# Designing a minibinder against a Capitella teleta CARD domain-containing protein

The target is a CARD domain-containing protein from Capitella teleta.

Target sequence: MTFGCLGASQSLRLRILQSRGNMPLLSEQRKQILNVKRVELVESIQLHGLWSLLRSRKILTRPDEDRIKLNRTPFEQVCELLDHLEKRTDRDYDAFCECLKEDNQGYLVTDILLHGA

Starting binder sequence: MSEQEKEQAVGRLGVLMIKKARAEVPMEEAIRAAEAFIAEHGFTADMLEESVRRYRELRAFMGDRLGSMLPYLDRLNERVKELARLLREAEQ

The predicted pose of the binder on its target:
Amino acid sequence: MTFGCLGASQSLRLRILQSRGNMPLLSEQRKQILNVKRVELVESIQLHGLWSLLRSRKILTRPDEDRIKLNRTPFEQVCELLDHLEKRTDRDYDAFCECLKEDNQGYLVTDILLHGA
Amino acid sequence: MSEQEKEQAVGRLGVLMIKKARAEVPMEEAIRAAEAFIAEHGFTADMLEESVRRYRELRAFMGDRLGSMLPYLDRLNERVKELARLLREAEQ
């Protein structure tokens, strides 16, 4: 068993990659959604109850939240949040959609973020 | 209606109007869709006034991204503004 380590080592590497929670960077399709539908998202996303959820899901760190909140208007803050998401992973995009649903903003997921129509 | 529900309805109306603009829905049809949504969700004069205020701010912030949709959205939001005035007067 121990001298079958080449197979076990490759399996271990796979488990390590899976356990890191590191996903490929955000897909081009999802980047396009965030860009093409920017106006709708800026108009409609409500940030008040969303901050604690975004922190809980580790989409934002506290420094991230502080940086975004330096923007004076909610519209500017949403733009900065979306710019942040563009640099994140598909996993974080999924988690963002879950945060919206938890904050009673799930219509944004069905209407904009899943389909892009 | 809770404060969160009111905010969501206002946001949904904005998205509805942008979707109609992107699809180039005939203006009369878009106006009827907006009016139906307003009635269905029990908009108050405060909510309609908030919709107009938010559009004014969105227009100022993102007018270049709105582009060719601007005349269309302006007309839709003038209807919302008119409804807000009418409803405010009725609430005396």
């Amino acid at each position: 068993m121990t001298f079958g380590c080449l197979g076990a080592s490759q399996s271990l590497r796979l488990r390590i990659l899976q356990s890191r929670g590191n996903m490929p960077l955000l897909s081009e399709q999802r980047k396009q959604i965030l860009n093409v539908k920017r106006v709708e998202l800026v108009e409609s996303i409500q940030l008040h109850g969303l901050w604690s959820l975004l922190r809980s899901r580790k989409i934002l760190t506290r420094p991230d939240e502080d940086r975004i909140k330096l923007n004076r208007t909610p519209f500017e803050q949403v733009c900065e949040l979306l710019d942040h998401l563009e640099k994140r992973t598909d996993r974080d995009y999924d988690a963002f959609c879950e945060c919206l649903k938890e904050d009673n903003q799930g219509y944004l997921v069905t209407d904009i973020l899943l389909h892009g129509a | 209606m809770s404060e969160q529900e009111k905010e969501q309805a206002v946001g949904r109306l904005g998205v509805l109007m942008i979707k109609k603009a992107r699809a180039e829905v005939p203006m009369e049809e878009a106006i009827r869709a907006a009016e139906a949504f307003i009635a269905e969700h029990g908009f108050t004069a405060d909510m309609l006034e908030e919709s107009v205020r938010r559009y004014r701010e969105l227009r100022a912030f993102m007018g270049d991204r709105l582009g060719s949709m601007l005349p269309y959205l302006d007309r839709l939001n003038e209807r919302v503004k008119e409804l807000a005035r009418l409803l405010r007067e009725a609430e005396q």

All structures and binding effects here are computed, and it would take experiments to confirm them.

## Ser51 to Arg

Ser51, on the binder's third helix, has no stable contact with the target. Bearing Arg here, the binder is predicted to bind more strongly. The longer, positive side chain forms a salt bridge with the target's Glu43, which probably outweighs a lost contact between binder Met62 and target Arg38. This variant becomes the running best.

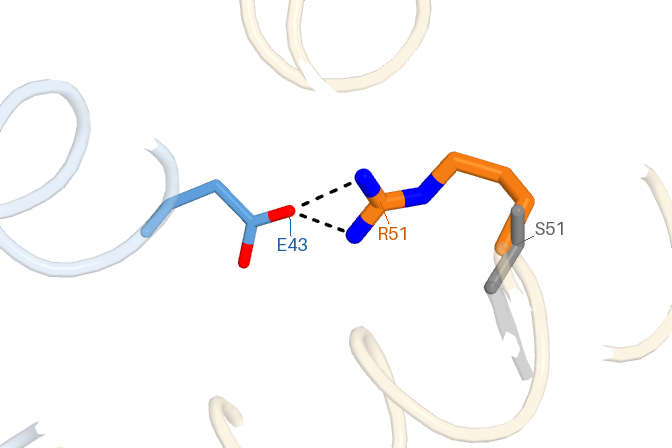
Binder Ser51 to Arg near target Glu43, with the old side chain in gray, the new one in orange and the target in blue. Dashes in these pictures mark polar contacts in a single prediction; the discussion ignores those that don't recur across predictions.

## Gln4 to Leu

Gln4, early in the binder's first helix, hydrogen-bonds to the target's Asn104 and the backbone of Asp103. With Leu in its place, affinity is expected to stay about the same. Leu rests against Asn104 but cannot make those hydrogen bonds, so they seem to be worth little. Gln4 stays.

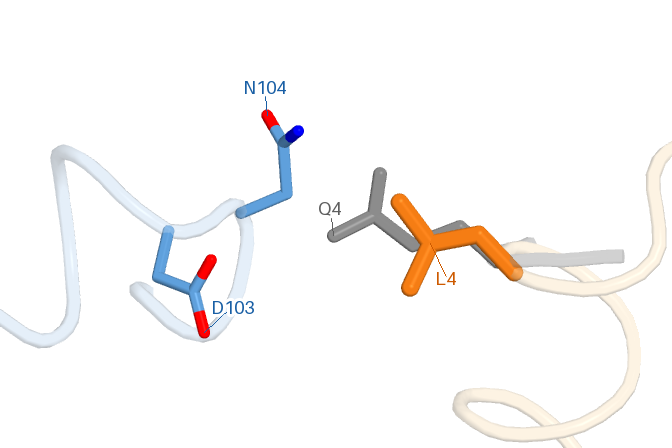
Binder Gln4 to Leu, with target Asp103 and Asn104.

## Arg51 to Trp

The binder's Arg51 pairs with target Glu43. For the Trp variant, the modelled interface binds far worse. The complex has no reliable predicted arrangement, so there are no new contacts to read, though losing the charge and accommodating a bulky ring could both contribute. Arg51 stays.

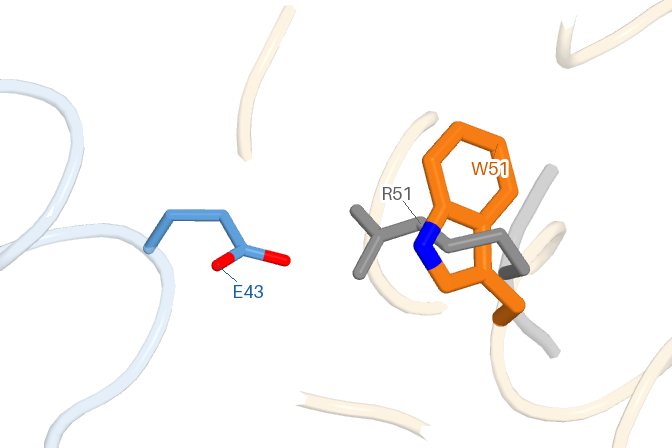
Binder Arg51 to Trp, with target Glu43.

## Met62 to Phe

Met62, on the binder's third helix, lies against the target's Val39 and Val42. The predicted effect of Phe is favorable for binding. The ring keeps both valines and reaches Arg38, probably covering this largely nonpolar patch more fully. The replacement joins the running best, even though binder Gln4 loses its hydrogen bond to Asp103 and binder Arg54 loses its salt bridge and backbone hydrogen bond to Glu43.

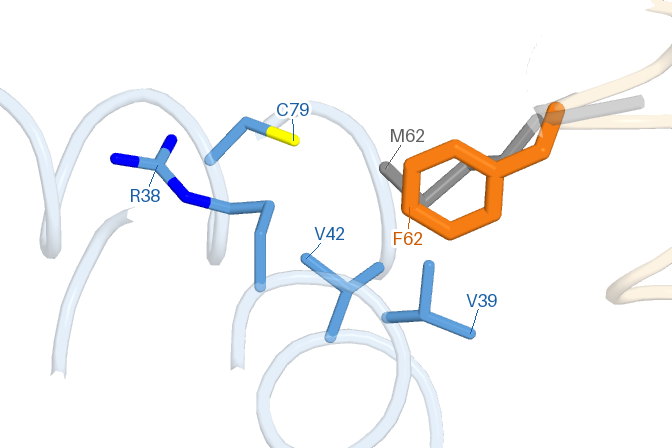
Binder Met62 to Phe, with target Arg38, Val39, Val42 and Cys79.

## Arg54 to Glu

Arg54, about a turn from Arg51, now only grazes target Glu43. If the binder is given Glu here, it is predicted to bind worse. The replacement brings negative charge close to Glu43, and repulsion is a plausible cause. Arg54 is kept.

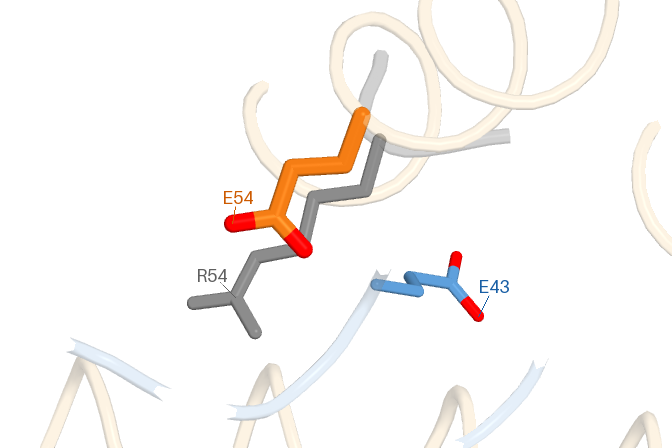
Binder Arg54 to Glu, with target Glu43.

## Arg51 to Glu

This replacement reverses the charge of binder Arg51, the salt-bridge partner of target Glu43. Benchmarked against the running best, the variant ranks far lower for predicted binding. Two carboxylates now sit close together, presumably turning attraction into repulsion, and a new contact from binder Ile18 to Glu43 does not compensate. Arg51 remains.

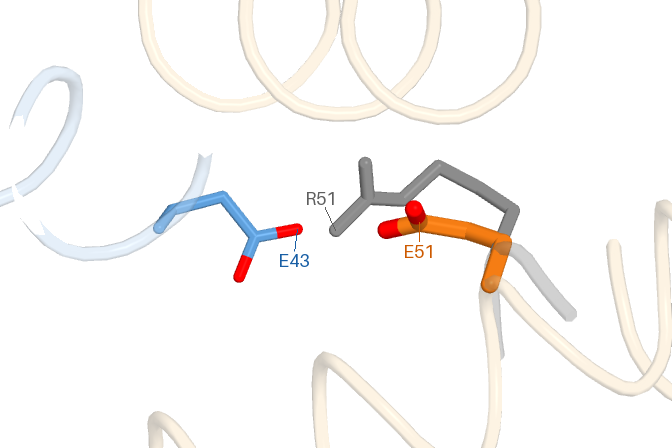
Binder Arg51 to Glu, with target Glu43.

## Arg54 to Leu

Here binder Arg54, with its marginal contact to target Glu43, gives way to an uncharged side chain. Bearing Leu, the binder is expected to bind less strongly. Leu also just brushes Glu43, so the contacts do not explain the loss. Arg54, which is retained, may attract the glutamate even without a close salt bridge.

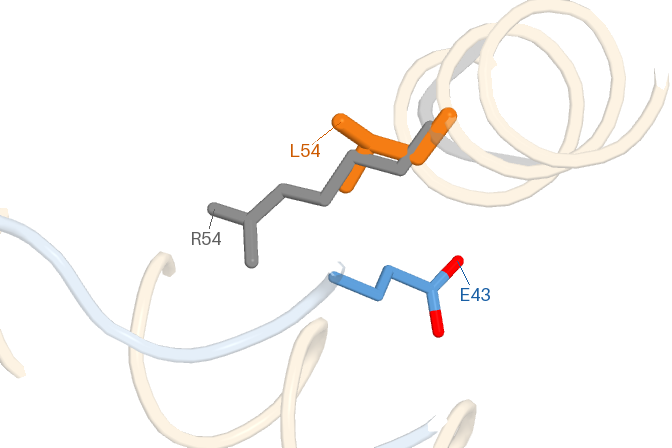
Binder Arg54 to Leu, with target Glu43.

## Lys19 to Glu

Lys19, on the binder's first helix, hydrogen-bonds to the backbone of target Asp111. With a change to Glu, predicted affinity stays roughly where it is. Glu19 forms a salt bridge with the target's Lys37 but also sits near Glu40, so gains and losses may cancel on this surface of mixed charge. Lys19 stays.

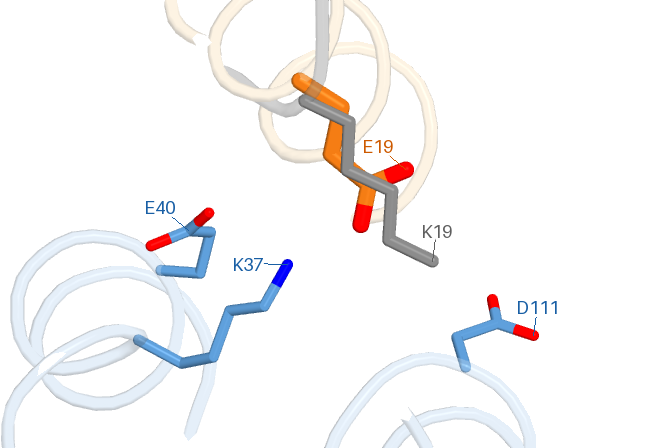
Binder Lys19 to Glu, with target Lys37, Glu40 and Asp111.

## Arg22 to Phe and Arg54 to Lys

Arg22, on the binder's first helix, makes a salt bridge with target Glu40 and a hydrogen bond to the backbone of Val36, while lying near the positive Lys37. Binder Arg54 skims Glu43. For the variant with Phe22 and Lys54, the computed interface binds far worse.

Phe22 merely leans on Val36, whereas Lys54 keeps the charge and the slight contact. That makes the lost polar interactions at position 22 the likelier cause, but neither replacement is tested alone. Both are dropped.

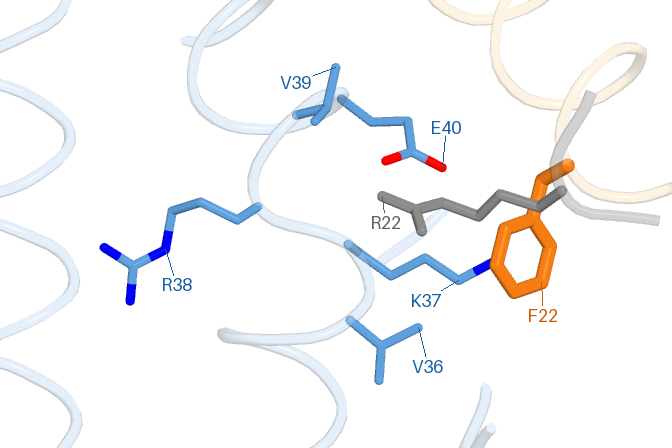
Binder Arg22 to Phe, with target Val36, Lys37, Arg38, Val39 and Glu40.

## Glu57 to Asp and Phe61 to Tyr

On the binder's third helix, Glu57 rests on target Phe75, and Phe61 sits against Val42, Phe75, Glu76 and Cys79. The combined effect of Asp57 and Tyr61 is predicted to be unfavorable. Asp57 still reaches Phe75, while Tyr61 loses Val42 and keeps its other neighbors. Either the shorter acid or the more polar ring could be responsible, and neither is carried forward.

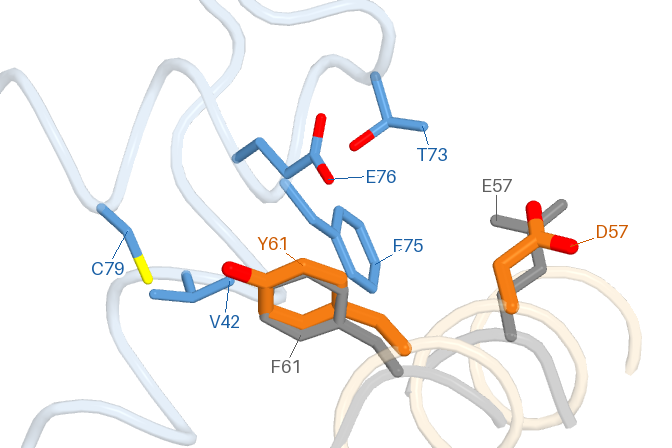
Binder Glu57 to Asp and Phe61 to Tyr, with target Val42, Thr73, Phe75, Glu76 and Cys79.

## Leu58 to Asp

Leu58, on the same binder helix, nestles against the target's Val39 and Glu43. If the binder is given Asp here, it is expected to bind far worse. The binder shifts on the target: its Phe61 leaves Val42 and its Gln4 leaves Asn104, while its Val15 meets Glu40. Asp58 probably costs twice, removing nonpolar packing and placing negative charge beside Glu43. Leu58 is kept.

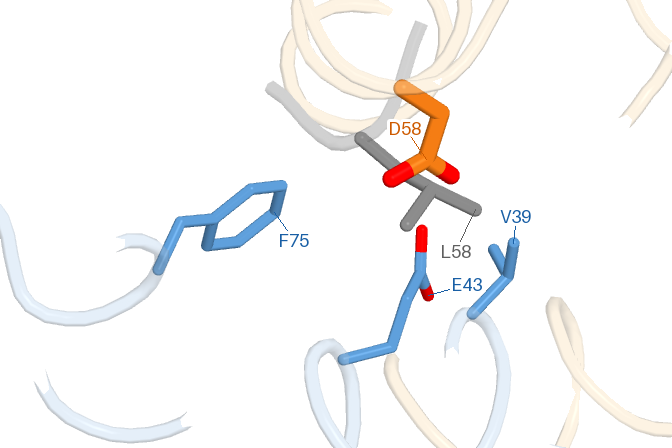
Binder Leu58 to Asp, with target Val39, Glu43 and Phe75.

## Arg51 to Ala

Ala trims away the binder side chain that bridges from position 51 to target Glu43. Against the running best, this variant ranks lower for predicted binding. Ala51 makes no lasting contact, much like the original Ser. Since it adds neither bulk nor charge, this is the cleanest sign that the salt bridge itself helps. Arg51 stays.

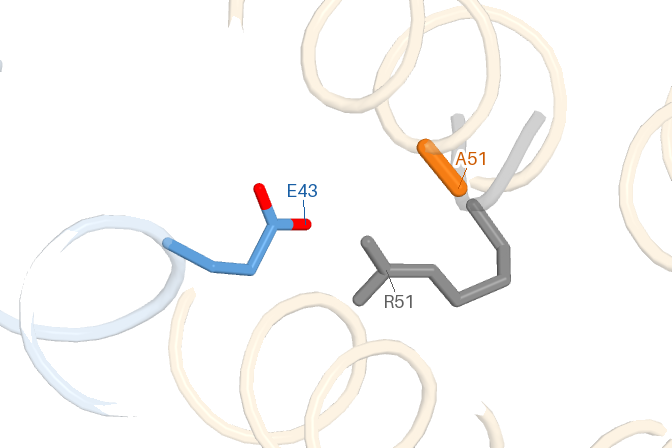
Binder Arg51 to Ala, with target Glu43.

## Gln4 to Asn

By now binder Gln4 simply rests against target Asn104. Bearing the shorter Asn, the binder is predicted to bind more strongly. Asn4 touches the same residue and gains no new partner, so the contacts leave the improvement unexplained. The variant becomes the running best.

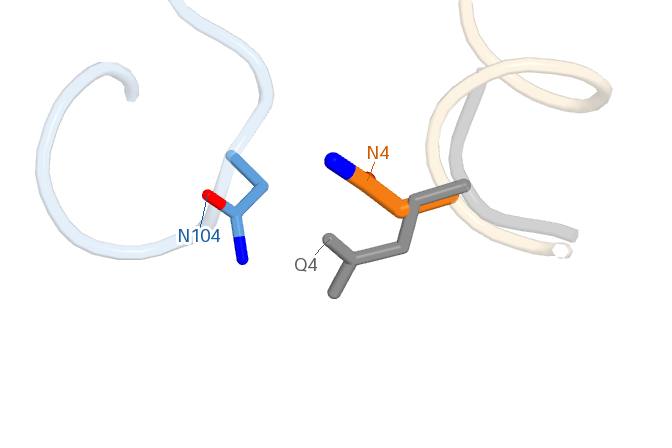
Binder Gln4 to Asn, with target Asn104.

## Gln8 to Asn

A turn further along the binder's first helix, Gln8 hydrogen-bonds to the backbone of target Asn104 and lies against Tyr107. With Asn here, computed affinity is little changed. The shorter amide preserves both interactions, which suggests that either length will do. Gln8 is retained.

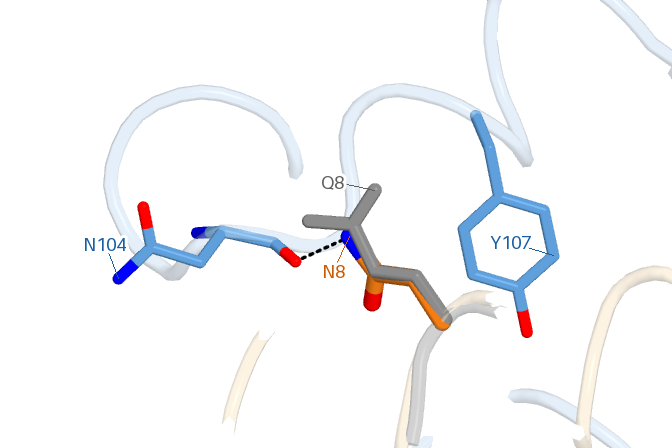
Binder Gln8 to Asn, with target Asn104 and Tyr107.

## Gly11 to Arg and His41 to Lys

Gly11, on the binder's first helix, hardly reaches the target's Ser44 and Tyr107. His41, on its second helix, has no consistent target contact. For the variant with Arg11 and Lys41, the modelled interface binds better.

Arg11 hydrogen-bonds to the backbone of Ser44 and Ile45 and lies along Ser44 and Gln46, while Lys41 stays out of contact. Binder Arg54 regains its salt bridge and backbone hydrogen bond to Glu43, which Ile18 now touches too. Meanwhile, binder Asn4, Arg12 and Val15 lose contacts with target Asn104, Asp111 and Ile112, respectively. Arg11 looks the likelier contributor, but the pair is never separated, and both enter the running best.

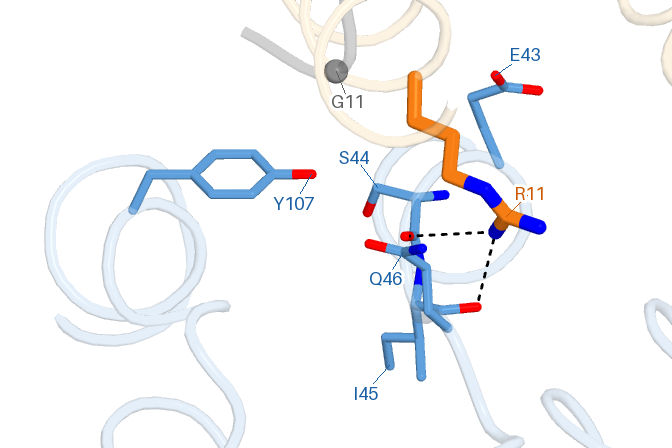
Binder Gly11 to Arg, with target Glu43, Ser44, Ile45, Gln46 and Tyr107.

## Phe61 to Tyr

Binder Phe61, still set against target Val42, Phe75, Glu76 and Cys79, is now replaced on its own. The predicted effect of Tyr is about neutral. The ring again loses Val42 and keeps the rest, so the hydroxyl seems tolerated. This casts suspicion on Asp57 in the earlier pair, although the binder has changed since then. Phe61 stays.

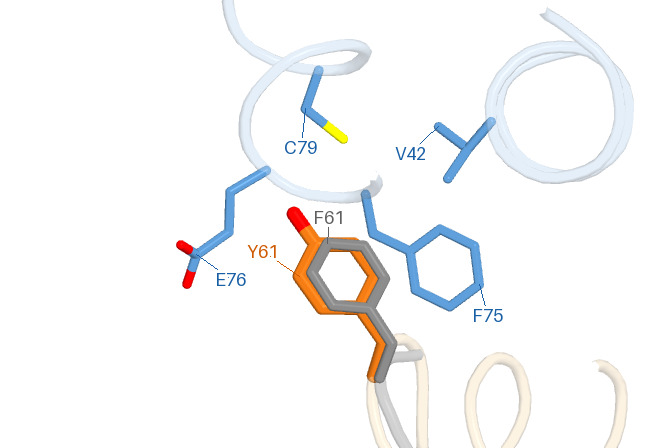
Binder Phe61 to Tyr, with target Val42, Phe75, Glu76 and Cys79.

## Ile18 to Phe

Ile18, on the binder's first helix, fits against the target's Val39, Glu40 and Glu43. If the binder is given Phe here, it is predicted to bind worse. The ring keeps Val39 and Glu40 but loses Glu43. Elsewhere, binder Asn4 gains a hydrogen bond to Gln46 and Leu58 meets Val39, but Arg65 comes close to the target's like-charged Arg38. The larger side chain may unsettle the fit, and Ile18 is kept.

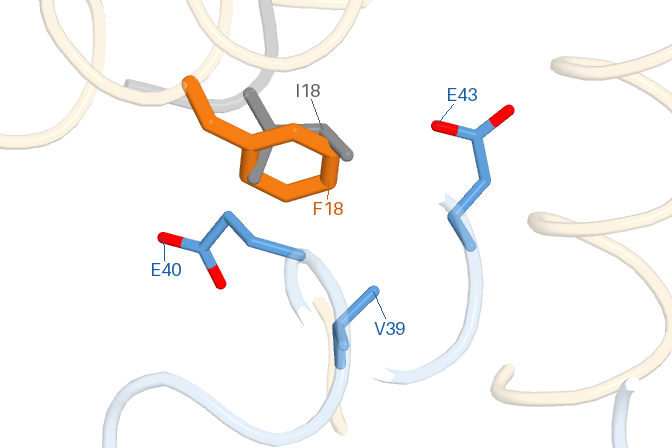
Binder Ile18 to Phe, with target Val39, Glu40 and Glu43.

## Arg54 to Glu, revisited

Binder Arg54 now holds target Glu43 through a salt bridge and a backbone hydrogen bond. Compared with the running best, the Glu variant ranks far lower for predicted binding. Both interactions give way to neighboring negative charges. Binder Ile18 also loses Glu43, while Arg22 and Leu58 gain packing against Glu40 and Val39. The penalty exceeds that of the same replacement earlier, probably because Arg54 now has more to lose. Arg54 stays.

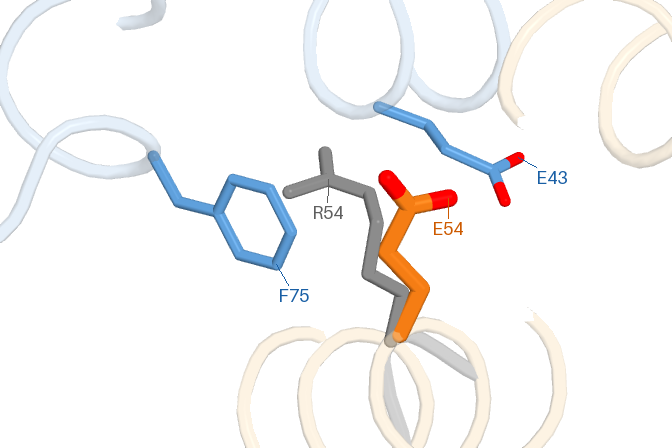
Binder Arg54 to Glu, with target Glu43 and Phe75.

## What the target wants from a binder

The best design overall carries Gln4 to Asn, Gly11 to Arg, His41 to Lys, Ser51 to Arg and Met62 to Phe. Its predicted binding is far better than that of the starting design, and its interface is modelled with confidence.

Final binder sequence: MSENEKEQAVRRLGVLMIKKARAEVPMEEAIRAAEAFIAEKGFTADMLEERVRRYRELRAFFGDRLGSMLPYLDRLNERVKELARLLREAEQ

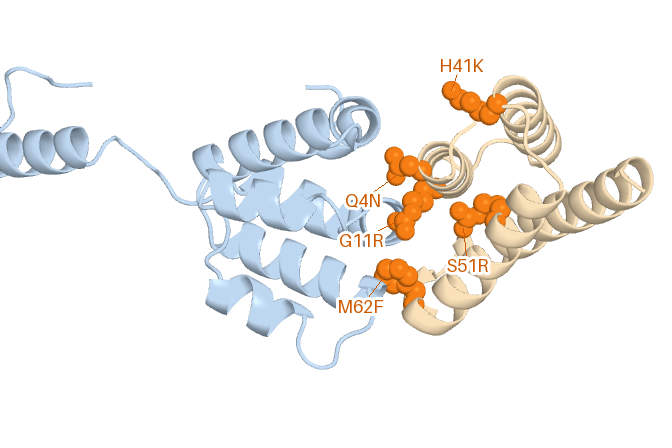
The final complex, with the target in pale blue, the binder in pale orange and the side chains that differ from the start as orange spheres.

Above all, the predictions favor positive charge around the target's Glu43, supplied by Arg at binder positions 51 and 54. They also favor keeping Arg22 against Glu40 and adding Arg11 to reach the backbone of Ser44 and Ile45, though both were tested only in pairs.

Alongside these charges, the models favor nonpolar side chains over the target's Val39, Val42 and Phe75: Ile at binder position 18, Leu at 58, Phe or Tyr at 61, and Phe at 62. Positions 8 and 19 appear more forgiving, and Asn is preferred at position 4 for no evident structural reason.

The main thing to avoid is an acidic residue near Glu43, since one at binder position 51, 54 or 58 lowers predicted binding every time. Uncharged replacements for Arg51 or Arg54 are also disfavored. Aromatic bulk needs the proper site: a ring is predicted to help at position 62 but to hurt at 18 and 51.